# Nanobody changes against an AsnC family transcriptional regulator

The target is a bacterial AsnC family transcriptional regulator: MAQWTFLTNHAHVLMCVAENPNVRLRDVALQVGITERAAQRIVTELEEAGYLEREREGRRNSYRLHTAMPLRHPLDINHRVGELLAIFARPSEGTVAASTDE

The starting nanobody, numbered sequentially along its chain, is: EVQLVESGGGTVQPGGSLRLSCEVSGTISNINDMGWDRQAPGKQRELVATILSNGRIYYADSVKGRFAISRDKDKNTVYLEMNNLKPEDTAVYYCDVTRTLGGSILWITSWGQGTQVTVSS

Structure prediction before any mutation:
């Protein structure tokens, strides 16, 4: 019996893309622990809903995230994707969490 | 750094209209998405509308059909047309922008000082 986790695989895919916007879909699938077909479906769903865009660069996709987009559940709707991703930002890297500039 | 200057707030009667604008200046390279939040006294900040760099738009359910967001990319200005205003729309409205930093995975959201909208009954 598989154990449940707190985040959906849509969130996990977003985390992979946030860490490396040039990540290969195969590597996303390995990191999340899903098939490449499932990863492709999730990326398509995220793109259709407006959370990311993909652009082909040679053999790989380049991703642009829209971290200003809201979370989807009514309990979470007042928070943005950037806030979720900031929980998992690496403190020793140059990654900057969503923040107020003032 | 960026500076955001909101304007267009004021007091109107229920059913009235206002148009907010926000001009973004300073170091404006890599502006991605722009939008509006609002906060009434004693309430949580609420996301009102966001316009993405690709032109897609999100609205909170409470304002759909009454508010319209638009942007002028050449001037880095975002607008919020507010129609059929209700007392529940009373709040300070904040313009926001999201920028990416050189690593493509880095982003910053900045907010302005806010402009008061009051819908008096």
């Amino acid at each position: 019996m598989a154990q449940w986790t707190f985040l959906t695989n849509h969130a996990h895919v977003l985390m992979c893309v946030a860490e490396n916007p040039n990540v290969r879909l195969r590597d996303v699938a390995l990191q999340v622990g899903i098939t490449e077909r499932a990863a492709q479906r999730i990326v398509t769903e995220l793109e259709e809903a407006g959370y990311l865009e993909r652009e082909r660069e040679g053999r790989r996709n380049s991703y642009r995230l829209h971290t200003a987009m809201p979370l989807r559940h009514p309990l979470d709707i007042n928070h943005r994707v950037g806030e979720l991703l900031a929980i998992f930002a690496r403190p020793s890297e140059g990654t900057v969490a969503a923040s107020t500039d003032e | 750094e960026v500076q955001l200057v909101e304007s267009g707030g004021g007091t109107v009667q229920p059913g009235g209209s206002l148009r907010l604008s926000c001009e973004v200046s300073g170091t404006i390279s890599n502006i991605n998405d722009m939008g509006w939040d609002r906060q009434a006294p004693g309430k949580q900040r609420e996301l009102v509308a966001t316009i993405l760099s690709n032109g897609r738009i999100y609205y909170a359910d409470s304002v759909k059909g009454r508010f319209a967001i638009s942007r002028d990319k050449d001037k880095n200005t975002v607008y919020l047309e507010m129609n059929n205003l209700k007392p529940e729309d009373t709040a300070v409205y904040y313009c926001d922008v999201t920028r990416t930093l050189g690593g493509s995975i880095l982003w910053i959201t900045s907010w302005g000082q806010g402009t008061q909208v009051t819908v008096s009954s």

All structures and effects on binding here are computed predictions, not measurements.

## The CDR3 and CDR1 loops

Step 1. If built, would L106R/W107P/I108S bind better than the starting design?

Result: Most likely, yes, and it becomes the incumbent, the design to beat. In CDR3, Arg106 trades leucine's contacts with target Gly94 and Thr95 for packing on Ala18 and a salt bridge to Glu19, despite nearby Arg90. Pro107 keeps only target Thr67 of tryptophan's partners, and Ser108 gives up target Asp101. The binder shifts and its framework backbone gains hydrogen bonds to target Asn78 and Arg80, which may outweigh the lost packing.

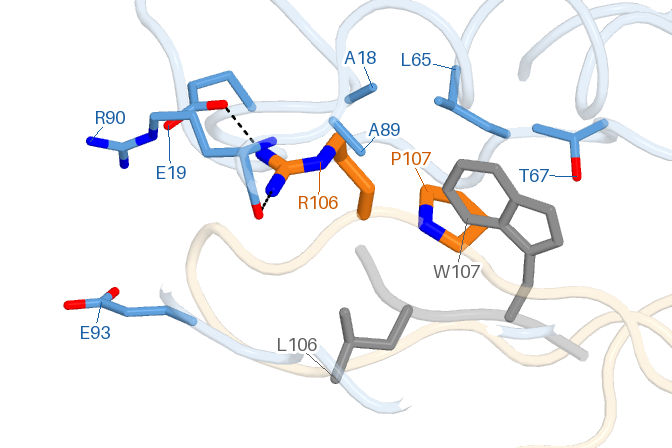
W107P and L106R near target Ala18, Glu19, Thr67 and Arg90, with old side chains gray, new ones orange and target residues blue. In every panel, a dashed line is a polar contact in that particular model; a bond that most other predictions lack is treated as absent in the text.

Step 2. What is the expected effect of N32R/S104P?

Result: Binding is expected to fall sharply. Asn32 in CDR1 hydrogen-bonds to target Arg64 and the Leu65 backbone, while Ser104 in CDR3 only grazes the target. The variant has no reliable pose, so the loss of those bonds is just a possible cause.

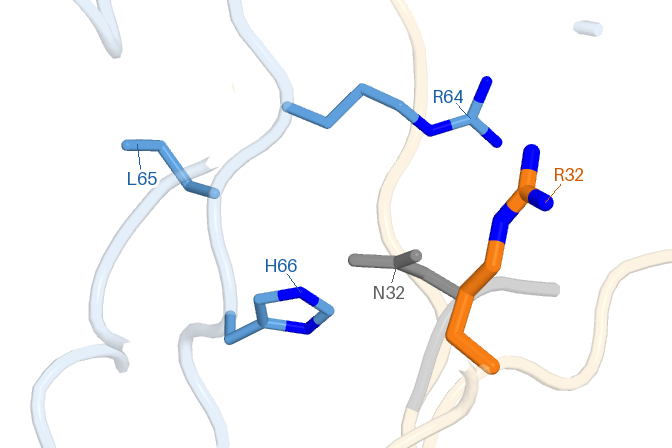
N32R beside target Arg64, Leu65 and His66.

Step 3. How would you characterise the effect of T98I/G103L?

Result: Unfavourable, as predicted binding suffers. In CDR3, Ile98 adds target Thr67 to threonine's contact with Ala68, while Leu103 finds no lasting partner. The binder shifts and Asn32 loses its bond to the target Leu65 backbone, perhaps a poor trade for the extra packing.

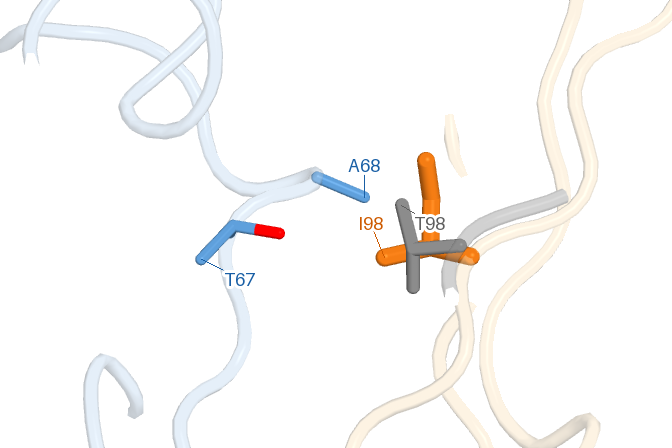
T98I beside target Thr67 and Ala68.

Step 4. Is D33G/R56Q/T100D a stronger or weaker binder than the incumbent?

Result: Stronger, in the prediction, and all three changes stay. Gly33 gives up aspartate's hydrogen bond to target His66, Asp100 in CDR3 gains one to target Thr67, and Gln56 in CDR2 makes little contact, like the arginine before it. In the shifted pose, binder Asn32 loses its bond to target Arg64 but packs on His66 and bonds to Thr67. Removing the neighbouring side chain may let it settle there.

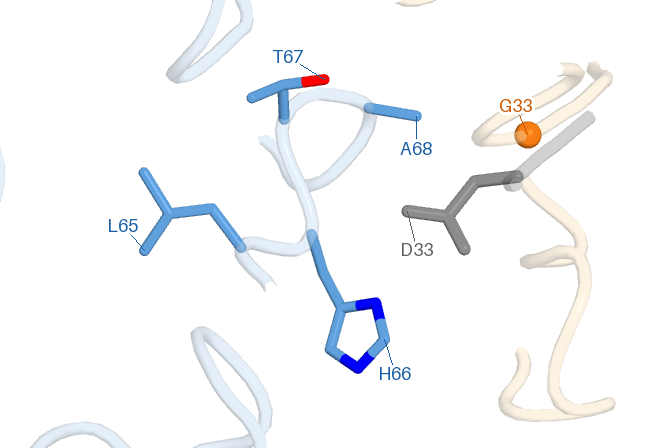
D33G beside target Leu65, His66, Thr67 and Ala68.

## Around target Arg80 and His66

Step 5. Does D96A/T109I cost anything in binding?

Result: No, it is predicted to gain, and becomes the incumbent. At the base of CDR3, Ala96 abandons aspartate's salt bridge to target Arg80. Ile109 packs on target Arg80 and Glu83, where threonine hardly made contact, and binder Tyr58 gains target Ile77. Charged side chains have greasy stems, which may suit isoleucine, though neither change is tested alone.

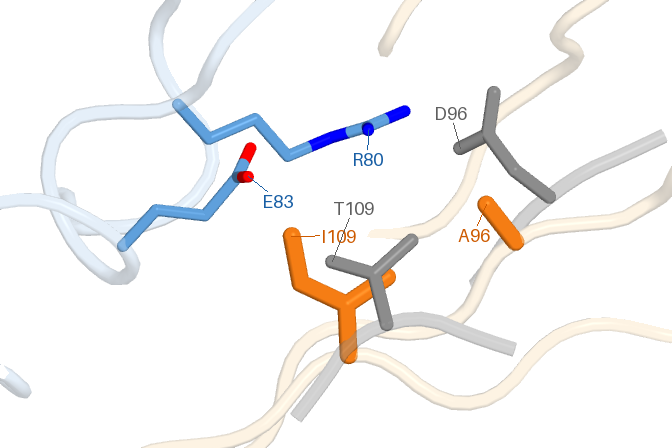
T109I and D96A beside target Arg80 and Glu83.

Step 6. Does L52F/A96E weaken or strengthen the association?

Result: It is predicted to weaken it. Phe52 in CDR2 covers the same target residues as leucine, His66, Ala68 and Met69, and Glu96 restores a salt bridge to target Arg80. However, the pose moves and binder Asn32 loses its packing on target His66 and its bonds to Thr67. The larger side chains may push the binder out of place.

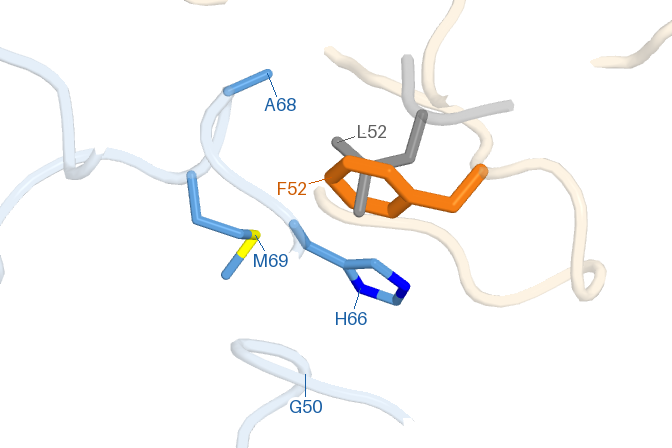
L52F beside target His66, Ala68 and Met69.

Step 7. Assuming N32D/Y58L were built, would it beat the incumbent?

Result: Probably not; it is predicted to fall far short. Asp32 gains a salt bridge to target Arg64 but loses the bond to the Leu65 backbone, possibly because aspartate lacks asparagine's hydrogen-bond donor. In CDR2, Leu58 keeps target Pro70 but exchanges Ile77 for Met69. As the pose shifts, binder Gln56 and Asp100 also lose hydrogen bonds.

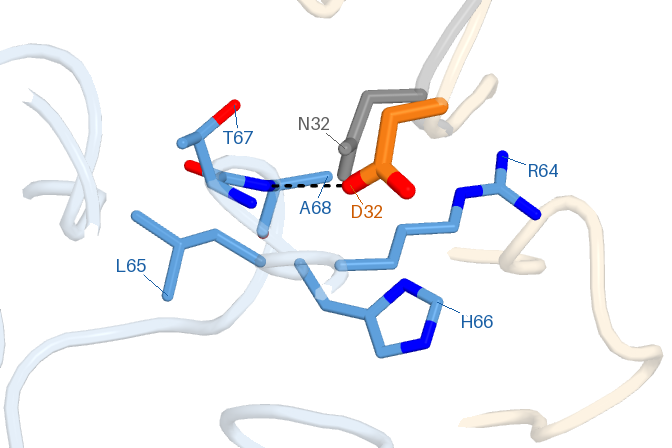
N32D beside target residues Arg64 through Ala68.

## Across the three binding loops

Step 8. In short, what should T50K/P107K do to binding?

Result: It is expected to diminish it greatly. Thr50 in CDR2 rests on target Ala68, and Pro107 brushes target Gly82 and Ala86. Long, charged lysines may fit poorly against such small nonpolar residues, but no dependable pose emerges to show this.

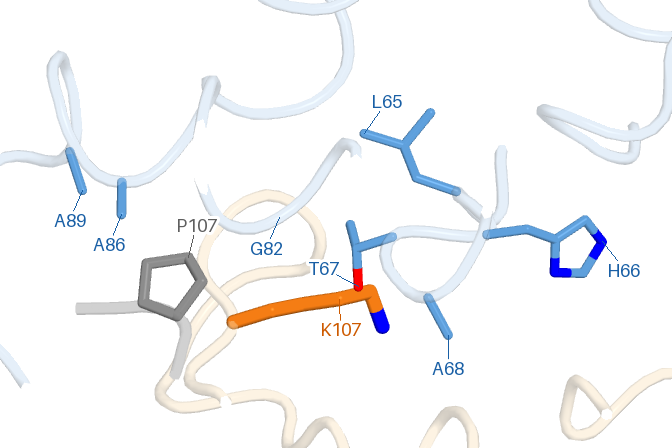
P107K laid onto the earlier design's pose, near target Gly82, Ala86 and Ala89.

Step 9. Is the effect of N32G/S104Y/S108P favourable, unfavourable or neutral?

Result: Strongly unfavourable in the prediction, with no convincing pose. Neither CDR3 serine has a steady partner, whereas Asn32 bonds to the backbone of target Leu65, Thr67 and Ala68. Glycine removes that side chain, a likely cause, although tyrosine or proline could also distort CDR3.

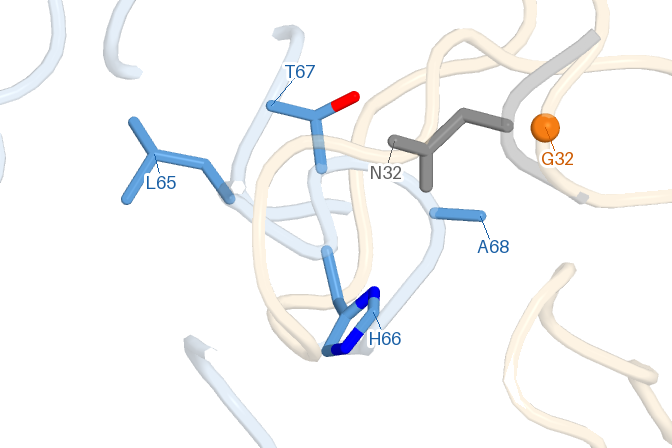
N32G laid onto the earlier design's pose, beside target Leu65 through Ala68.

Step 10. Does L52V make a stronger or weaker binder?

Result: A stronger one by prediction, and it is carried forward. Valine keeps leucine's packing on target His66 and Met69 but releases Ala68. Binder Thr50 now bonds to that alanine's backbone, binder Asn54 packs on target His66, and framework Arg45 bonds to target His79. This single change earns the credit, probably because a shorter side chain lets its neighbours approach.

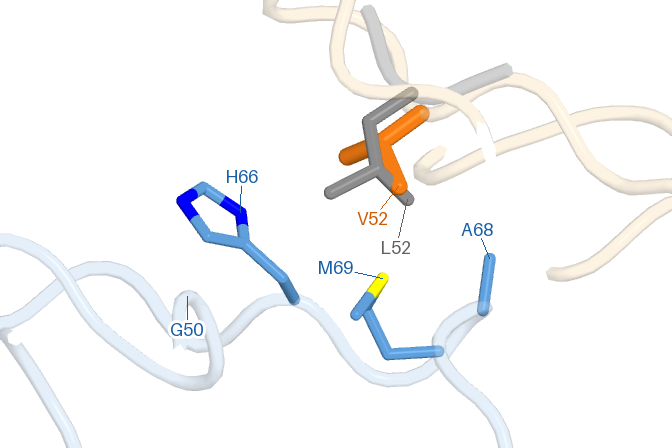
L52V beside target His66, Ala68 and Met69.

Step 11. Does S104G cost any binding?

Result: No, predicted binding holds about level, and the incumbent stays. Ser104 has no steady contact and glycine only skims target Ala18, so this part of CDR3 appears to contribute little.

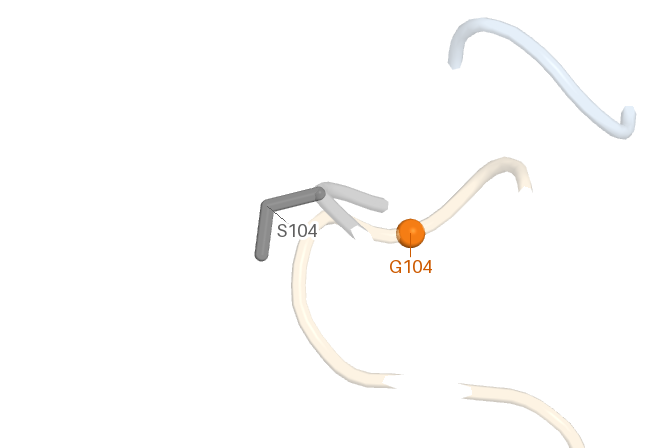
S104G with the old binder laid onto the new pose and no target residue close enough to draw.

Step 12. Would N32T/G33R/R106I strengthen or weaken the association?

Result: It is expected to weaken it greatly, and no trustworthy pose is found. Threonine may be too short to make Asn32's backbone bonds, and arginine may crowd the space between Gly33 and target Ala68. Ile106 also replaces an arginine that now packs on target Ala89, so the cause cannot be singled out.

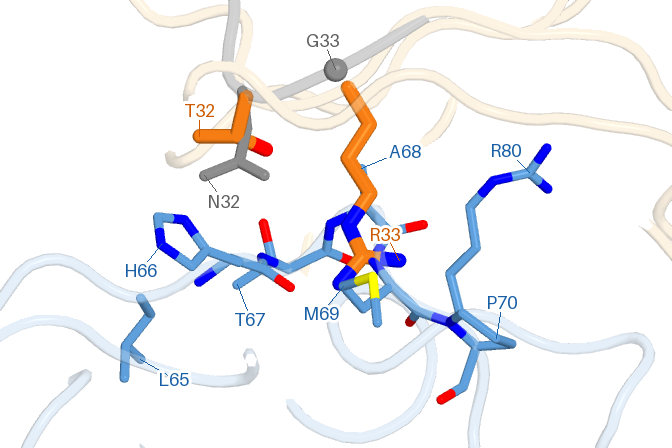
N32T and G33R laid onto the earlier design's pose, near target Leu65 through Pro70.

## CDR2 and its neighbours

Step 13. If V52M/Y58A/S104A were made, would it outdo the incumbent?

Result: Probably not; predicted binding is far poorer. Met52 regains the contact with target Ala68 that valine had released, while Ala58 keeps target Pro70 but cannot reach Ile77. Ala104 merely grazes target Glu19, and binder Arg45 loses its bond to target His79. Added bulk at 52 and the missing ring at 58 are both plausible causes.

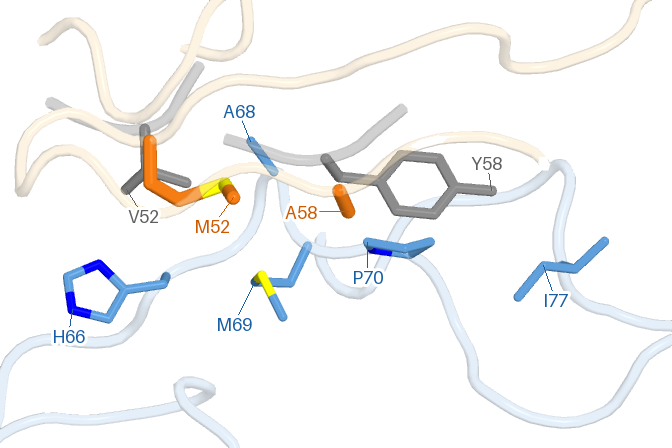
V52M and Y58A near target His66, Ala68, Met69, Pro70 and Ile77.

Step 14. What effect is expected from N54S/Y58I/G103A?

Result: Binding is expected to diminish. Ser54 still touches target His66 but loses asparagine's hydrogen bonds to it and to Glu53. Ile58 trades target Ile77 for Met69, and position 103 remains without a partner. Binder Thr50 also loses its bond to target Ala68, so the shorter side chains seem to loosen CDR2's hold.

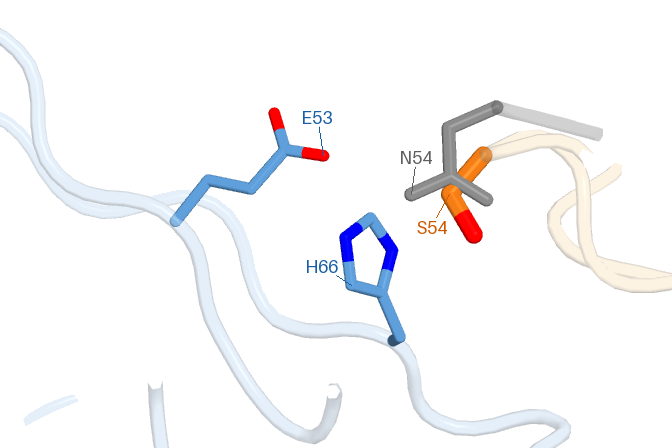
N54S beside target Glu53 and His66.

Step 15. How is binding affected by N54H/P107F?

Result: Very unfavourably, in the prediction. His54 leaves target Glu53 and His66 for Arg64. Where Pro107 packs on target Gly82 and Leu85, phenylalanine spreads over Thr67, Arg80, Gly82 and Glu83. The binder shifts and Asn32 loses its packing and its bond to target Ala68, suggesting that the new contacts displace better ones.

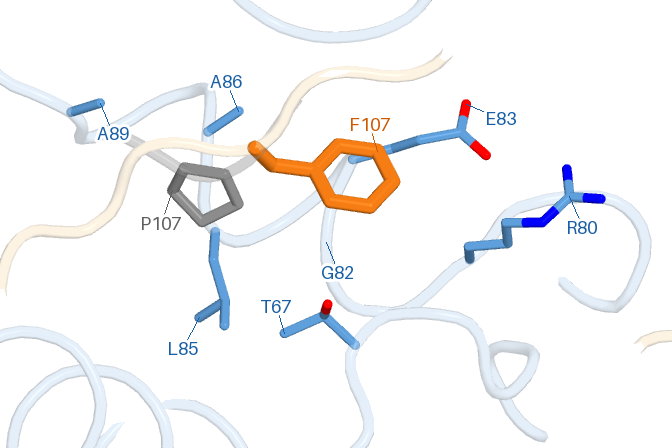
P107F among target Thr67, Arg80, Gly82, Glu83 and Leu85.

Step 16. Is N32R/S53L stronger or weaker than the incumbent?

Result: It is predicted to be much weaker. Arg32 forfeits asparagine's backbone bonds and brings a positive charge close to target Arg64, where repulsion is likely. Leu53 in CDR2 loses serine's faint contact with that arginine, and binder Arg45 loses its bonds to target Asn78 and His79.

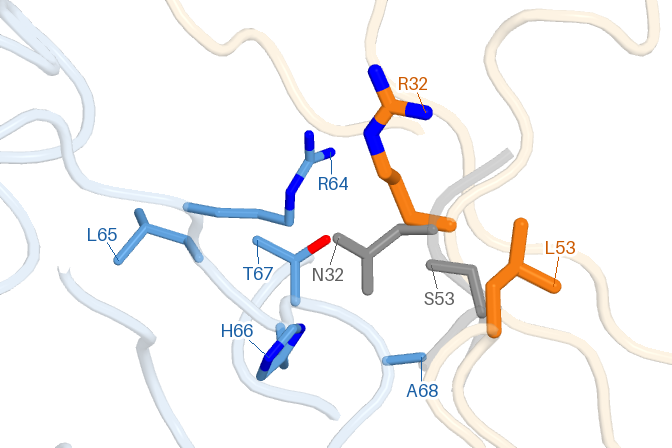
N32R and S53L near target Arg64 through Ala68.

Step 17. Is any binding sacrificed with Q56R/A96D?

Result: Yes, a large loss is predicted. Both changes restore starting residues. Arg56 moves glutamine's backbone bond from target Gly50 to Ala49 and adds packing on Met69, while Asp96 regains its salt bridge to target Arg80. Binder Arg45 and Thr50 lose their bonds to target His79 and Ala68, though the contacts do not fully explain so large a drop.

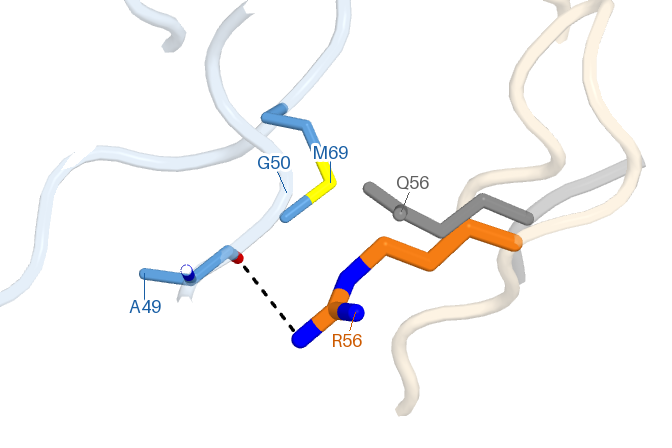
Q56R beside target Ala49, Gly50 and Met69.

Step 18. Does N32K/T50Y/S53D weaken or strengthen the association?

Result: It is predicted to weaken it severely, leaving no credible pose. Asn32 and Thr50 both bond to the target backbone, and a long lysine and a bulky tyrosine may be unable to do the same. Any attraction between Asp53 and target Arg64 apparently fails to compensate.

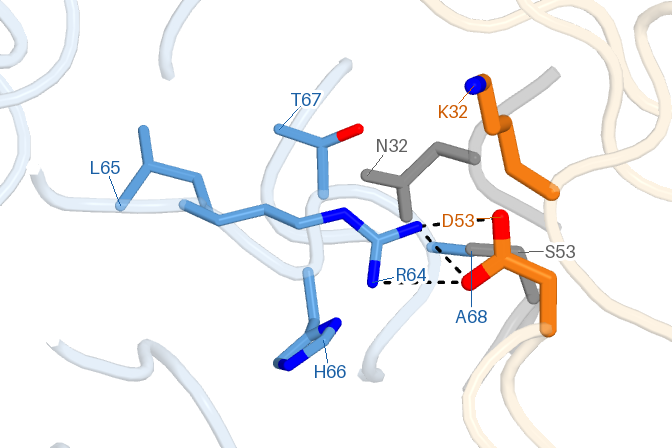
N32K and S53D near target Arg64 through Ala68.

## What the target wants from a binder

The best design comes from step 10 and combines D33G/L52V/R56Q/D96A/T100D/L106R/W107P/I108S/T109I. It is predicted to bind far better than the start, through a confidently modelled interface.

Its sequence is: EVQLVESGGGTVQPGGSLRLSCEVSGTISNINGMGWDRQAPGKQRELVATIVSNGQIYYADSVKGRFAISRDKDKNTVYLEMNNLKPEDTAVYYCAVTRDLGGSIRPSISWGQGTQVTVSS

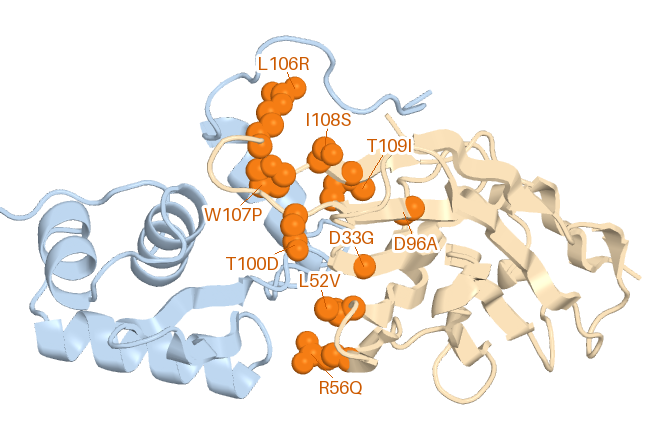
The final complex, with the target pale blue, the binder pale orange and side chains that differ from the start as orange spheres.

The predictions favour compact polar side chains along the target backbone from Leu65 to Ala68, supplied by binder Asn32 and Thr50. Every variant replacing Asn32 fares far worse, although each carries other changes too. Nearby, the best design uses glycine at 33, Thr98 against target Thr67 and Ala68, Asn54 to bridge target Glu53 and His66, and Gln56 to reach the target Gly50 backbone.

The favoured packing is modest in size. Valine beats leucine at binder position 52, against target His66 and Met69, and variants with phenylalanine or methionine there lose. Pro107 suits target Gly82 and Leu85, with Arg106 resting on target Ala89. Position 58 seems to need more reach, since tyrosine spans target Pro70 and Ile77 and all the smaller replacements miss Ile77.

Around target Arg80 and Glu83, the predictions favour binder Ile109 with alanine at 96. The framework helps here, with Asp37 pairing with target Arg80, Arg45 engaging target Asn78, His79 and Glu83, and Leu47 packing on target Asn78 and Arg80.

They disfavour, mostly on evidence from combined changes, a positive charge at binder position 32, bulk at 33, 50, 52 or 107, and a return to an acid at 96. Across these steps, an added salt bridge or broader contact does not make up for lost hydrogen bonds to the target backbone from Leu65 to Ala68.